# Side chains at the interface of a minibinder and an ABM domain

The target is an ABM domain-containing protein from Streptomycetaceae: MAIFMQAELAGVTTEQYDKLNAKLQSLPGNPFEGCLAHVAVPTASGLQIFDLWESEQALQRFNEVVMPVASEVGIPQGGTPKTGQVHNYWVPGA

The starting design is a 63-residue helical minibinder: SNLSPAERETQRLVAEHVREKGKGIDAAEMARRIVELKEKYPGIPLDEIAQAMIVNVAAVRAQ

Predicted starting complex, target first:
């Protein structure tokens, strides 16, 4: 079952985020496997991350990879991500 | 269930973009559209706008 994830990266700039993404994309394997969408939105408080994952397992595998990489590039751990199961996704009339 | 104004606008924008660009709306465009929708509907939480956008884009990519 697909899962929607929201995380706040307080005080993180888009430049810091781009460094994190570049590092993740350079890793062997596919740490983004099962990621259906990944969006970063700048806000007054920092950066909001919104993901859609194929499964909770795919998200958990990604979290295991991203945590040490984020620490390596100096991005502080934020609060607890909000998650919600997505029963269905489709576009009416498409 | 009935769609909120933000959900209807997101679905309309995604449909128009898919017609013009195929099934590829990238993450940067999604982020810009989310900000636009938040400015237009400031009373709707950002995560609700983002979920509507992302879920609709993922759906068209799966087709």

The site lies mostly on the target's strands, including F4, the stretch from L36 to V41, Q48, F50 and L52, with Y89, W90 and V91 nearby. The binder meets it with helices 2 and 3.

All structures and binding outcomes here are computed, and none is measured. Each variant is compared with its parent sequence, the best design up to that point.

## Helices 2 and 3 against the strands

Is Q51->F, in helix 3, likely to harm binding? No, it is predicted to help greatly, and this variant becomes the parent sequence. Glutamine rests against target F4, while phenylalanine keeps that contact and reaches target V86. Binder I54 also picks up target D51. A nonpolar side chain probably suits this hydrophobic spot better than a polar amide.

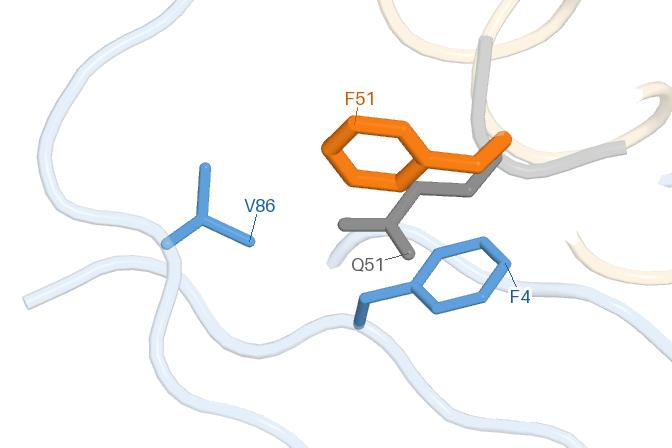
Q51->F, with the old side chain in gray, the new one in orange, and target F4 and V86 in blue. These views use one predicted model apiece and draw its polar contacts as dashes; the text goes by what most predictions agree on, which may be fewer bonds.

Does predicted binding go up, go down or stay flat after A31->I, in helix 2? It goes far down, so alanine stays. A31 only grazes target V39, A40 and V41, and with isoleucine the binder cannot be placed reliably. The helix may lie too close to the strand to admit a larger, branched side chain.

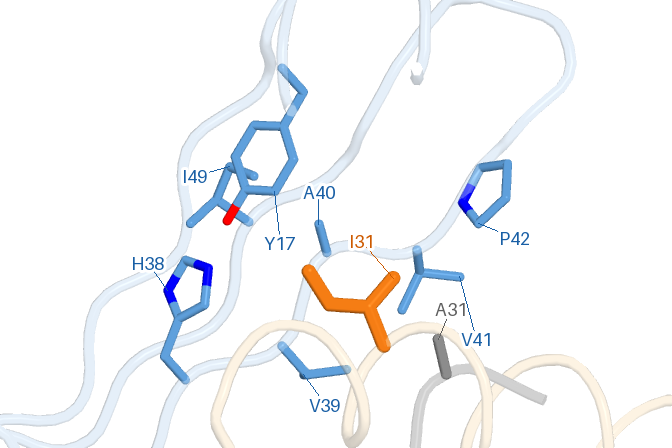
A31->I laid onto the parent's pose, near target H38, V39, A40, V41 and P42.

Is the V55->L variant expected to lose affinity? Yes, a great deal, and valine is kept. From helix 3, V55 leans on target Y89, but the leucine variant yields no dependable complex. Both residues are hydrophobic, so leucine's longer reach or different branching is a possible cause.

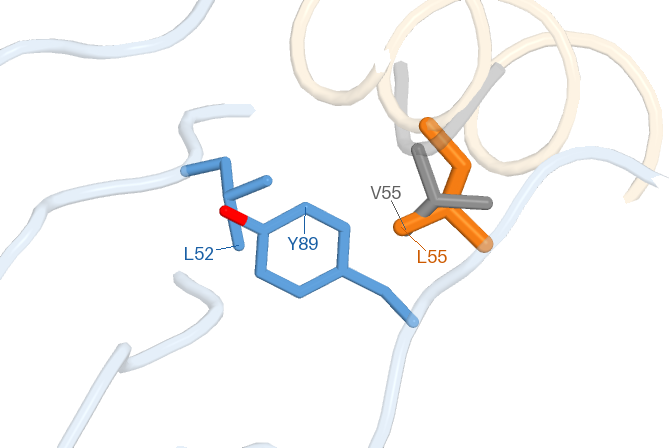
V55->L beside target L52 and Y89.

Does I54->M, in helix 3, favour binding or disfavour it? It strongly disfavours predicted binding and is dropped. Isoleucine touches target A37, V39, F50, D51 and L52, and methionine keeps all but L52. A flexible, unbranched chain may fill this largely nonpolar patch less snugly and cost more to hold still.

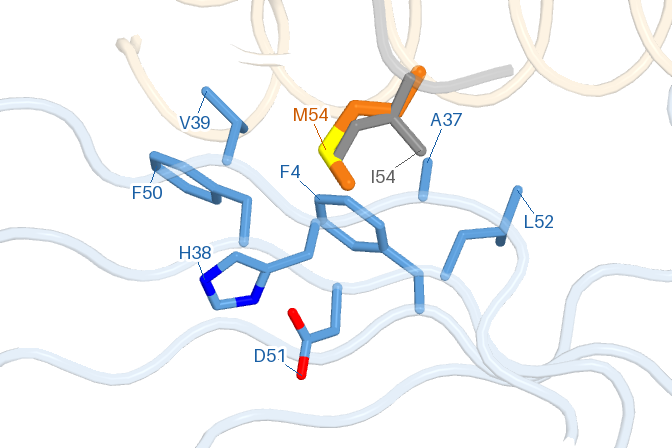
I54->M among target F4, A37, V39, F50, D51 and L52.

Is the I54->V version a better binder than the parent sequence? No, it is predicted to be far poorer, and the parent stands. Where isoleucine spans the patch around target V39, F50 and L52, valine leaves the binder's placement uncertain. Being a carbon shorter, it plausibly leaves a gap.

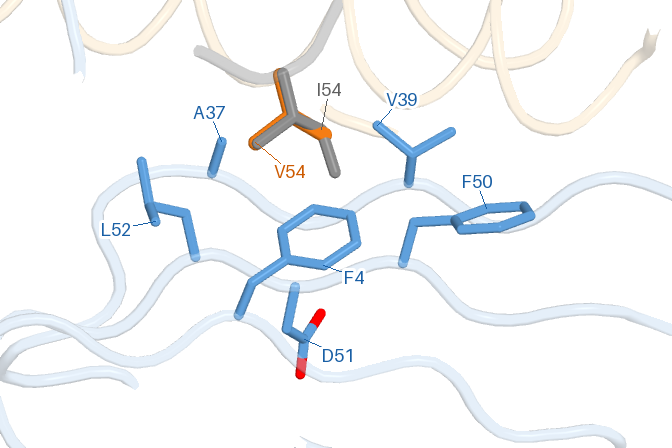
I54->V among target F4, A37, V39, F50, D51 and L52.

What effect does A27->Q, in helix 2, have on affinity? Computed affinity increases, and the change is carried forward. Alanine only brushes target H38 and V39, whereas glutamine hydrogen-bonds to the backbone of target A40. Binder I54 also trades target D51 for H38. The likely benefit is an amide with enough reach to satisfy a backbone group on the strand.

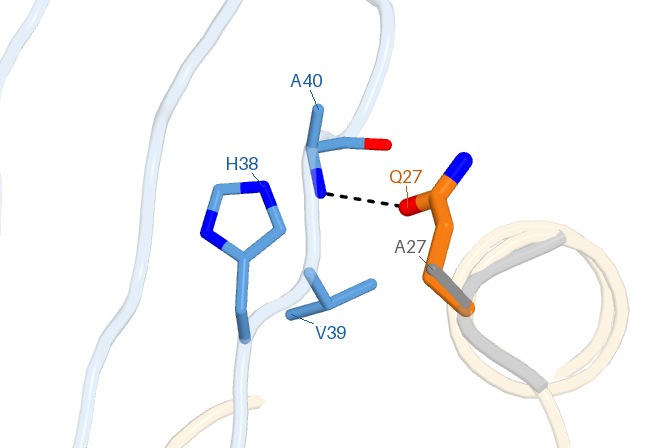
A27->Q beside target H38, V39 and A40.

Is I54->L likely to be harmful to binding? No, it is predicted to be beneficial, and it joins the parent sequence. Leucine retains isoleucine's contacts with target F4, A37, H38, V39, F50 and L52, and adds D51. Binder D47 now meets target F4 and binder V57 meets target A37, while binder V55 and A59 lose target Y89 and W90 respectively. Given the methionine and valine results, this patch seems to prefer a branched side chain of leucine's or isoleucine's size, with leucine's shape fitting better.

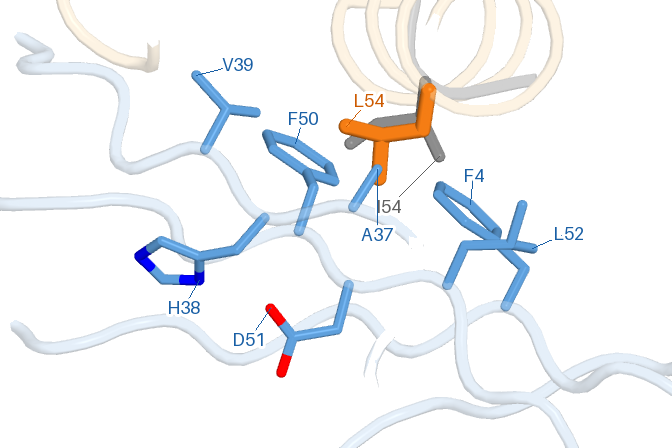
I54->L among target F4, A37, H38, V39, F50, D51 and L52.

## Helix 1, a loop and the far end of helix 3

Up, down or flat: where does modelled binding go after T10->V, in helix 1? It stays flat, and threonine remains. Neither residue makes lasting contact with the target. Elsewhere, binder V55 regains target Y89 and binder D47 loses target F4, with no evident net effect.

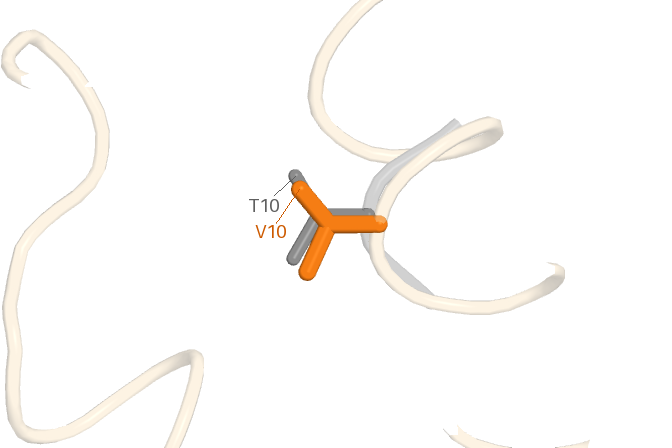
T10->V, with no target residue close enough to be drawn.

Does the A58->I variant lose affinity? Yes, predicted affinity falls, so the change is set aside. In helix 3, alanine touches target L36, and isoleucine extends to A37 and L52 as well. Binder V55 and N56 gain target Y89 and V91, but binder V57 leaves target A37, and binder R61 loses its hydrogen bond to the target's L36 backbone. The extra bulk may shift the helix, so added contacts need not mean a better fit.

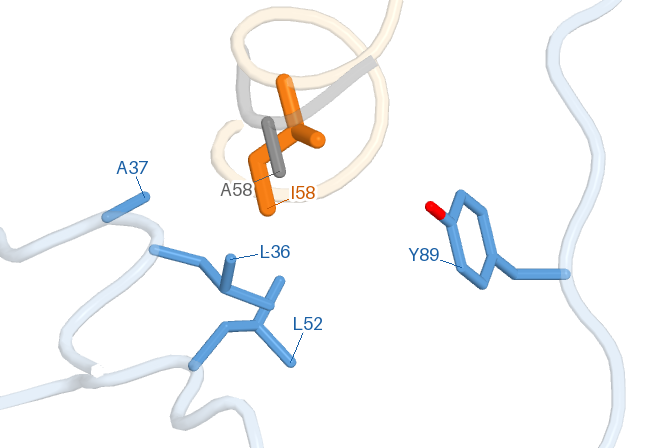
A58->I near target L36, A37, L52 and Y89.

Does D26->T, in a binder loop, favour or disfavour predicted binding? Neither, it seems, and aspartate stays. Neither side chain steadily engages the target, which fits the result. Binder D47 loses its contact with target F4 at no apparent cost.

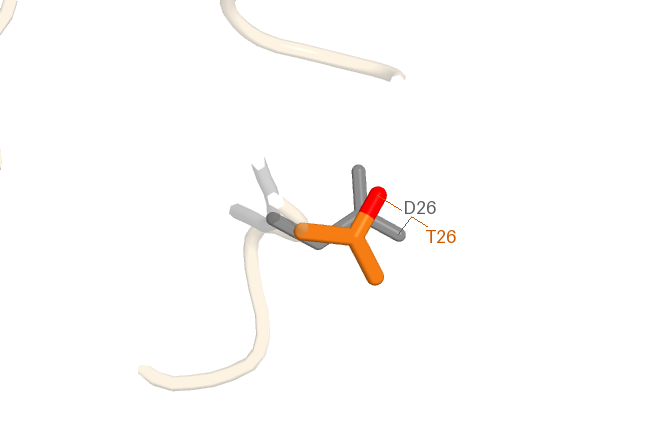
D26->T, with no target residue near enough to appear.

## Around target V41 and F50

Would the A50->W version bind better than the parent sequence? No, it is computed to be much poorer and is discarded. This helix 3 alanine sits against target F50, and with tryptophan no trustworthy bound arrangement emerges. A space that suits a methyl group probably cannot hold an indole ring.

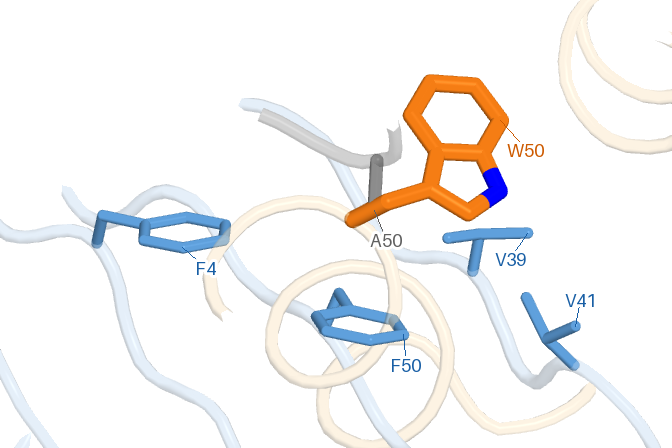
A50->W laid onto the parent's pose, with target F4, V39, V41 and F50.

How does V35->F, in helix 2, affect affinity? Predicted affinity decreases, so valine remains. Valine skims target V41 and P42, and phenylalanine presses against both. Binder V55 and N56 gain target Y89 and V91, while binder L46 and D47 lose target Q48 and F4. This pattern suggests that the ring tips the binder, loosening the start of helix 3.

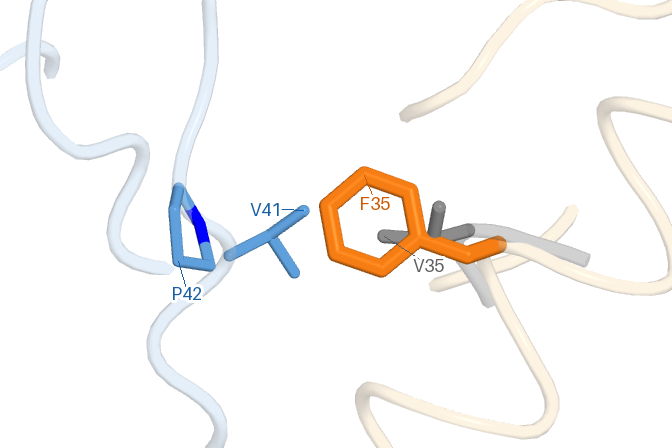
V35->F beside target V41 and P42.

Is D47->M, in helix 3, likely to hurt binding? No, it is predicted to be neutral, and the parent is unchanged. Aspartate lies against target F4 and F50, and methionine adds Q6. Removing a charge beside aromatic rings looks helpful, and the contacts do not explain the absence of a gain.

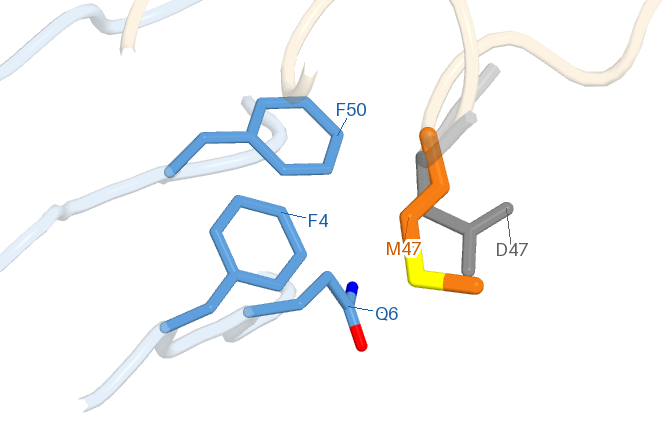
D47->M beside target F4, Q6 and F50.

Is expected binding up, down or flat after L46->F? It is sharply down, and leucine is retained. Early in helix 3, L46 nestles among target V41, Q48 and F50, while the phenylalanine variant finds no convincing position on the target. A broad, rigid ring may be unable to use the same space.

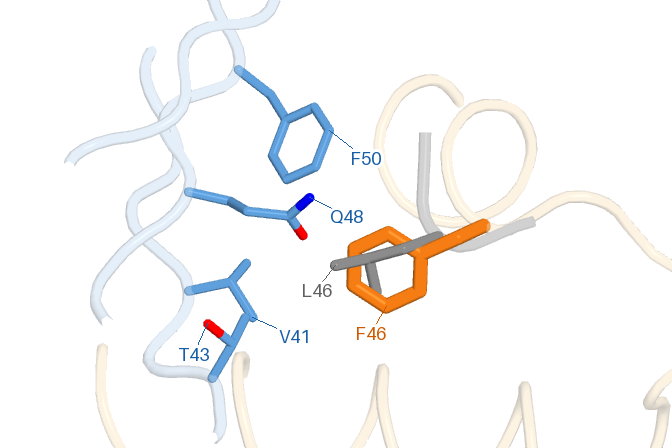
L46->F among target V41, T43, Q48 and F50.

## Helix 3 beside target F4 and L36

Does the F51->L variant lose affinity? No, modelled affinity is about the same, and the parent keeps phenylalanine. F51 touches target F4, V86 and W90, whereas leucine touches only F4. The earlier gain over glutamine therefore probably reflects nonpolar packing on target F4 more than aromaticity or the reach to V86.

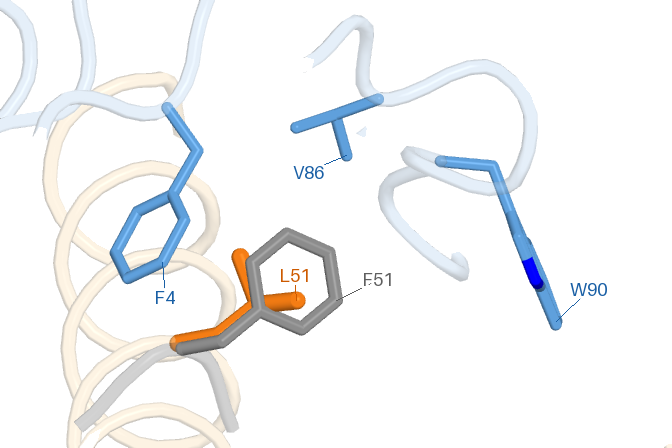
F51->L with target F4, V86 and W90.

Does A58->V favour binding or disfavour it? The prediction shows neither, so alanine stays. Both residues contact target L36. As with isoleucine, binder V57 loses target A37 and binder R61 loses its backbone hydrogen bond. Those losses alone thus seem insufficient to explain isoleucine's penalty, leaving its greater bulk the likelier cause.

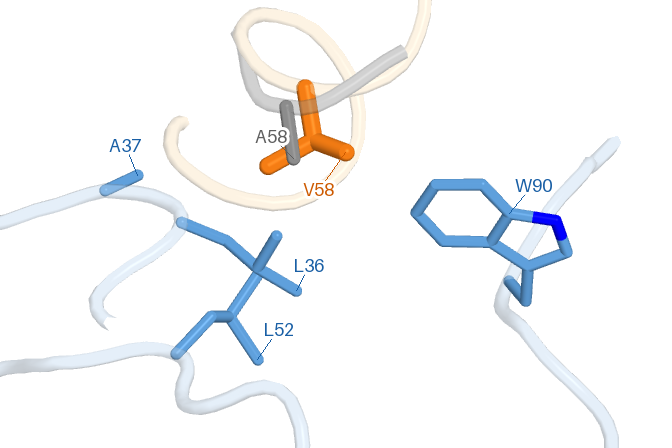
A58->V near target L36, A37, L52 and W90.

## The whole interface

The best design carries A27->Q, Q51->F and I54->L, and is predicted to bind far better than the start, in a confidently modelled complex.

Its sequence is: SNLSPAERETQRLVAEHVREKGKGIDQAEMARRIVELKEKYPGIPLDEIAFAMLVNVAAVRAQ

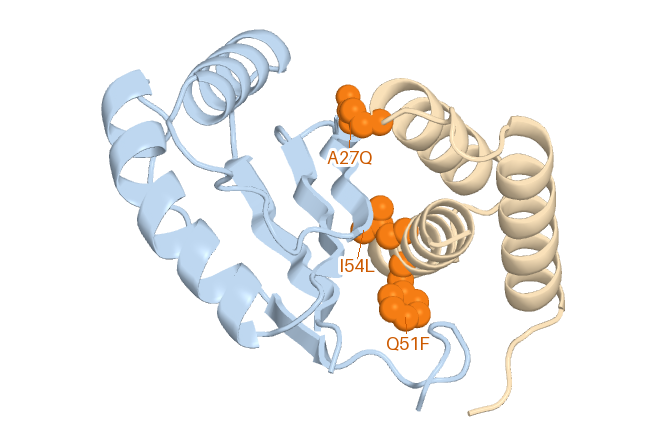
The final complex, with the target in pale blue, the binder in pale orange, and the side chains changed by A27->Q, Q51->F and I54->L as orange spheres.

The predictions favour a closely fitted hydrophobic face against this target's strands. At its centre, binder position 54 does best with leucine, then isoleucine, and far worse with methionine or valine. Position 51 calls for a nonpolar partner for target F4, either phenylalanine or leucine. At position 27, glutamine is favoured and reaches the backbone of target A40.

Elsewhere, the predictions mostly discourage added bulk. They favour alanine at binder positions 31 and 50, leucine over phenylalanine at 46, valine at 35 and 55, and alanine or valine over isoleucine at 58. The changes tried at 10, 26 and 47 make little difference. Above all, they argue against enlarging a side chain merely to touch more of the target.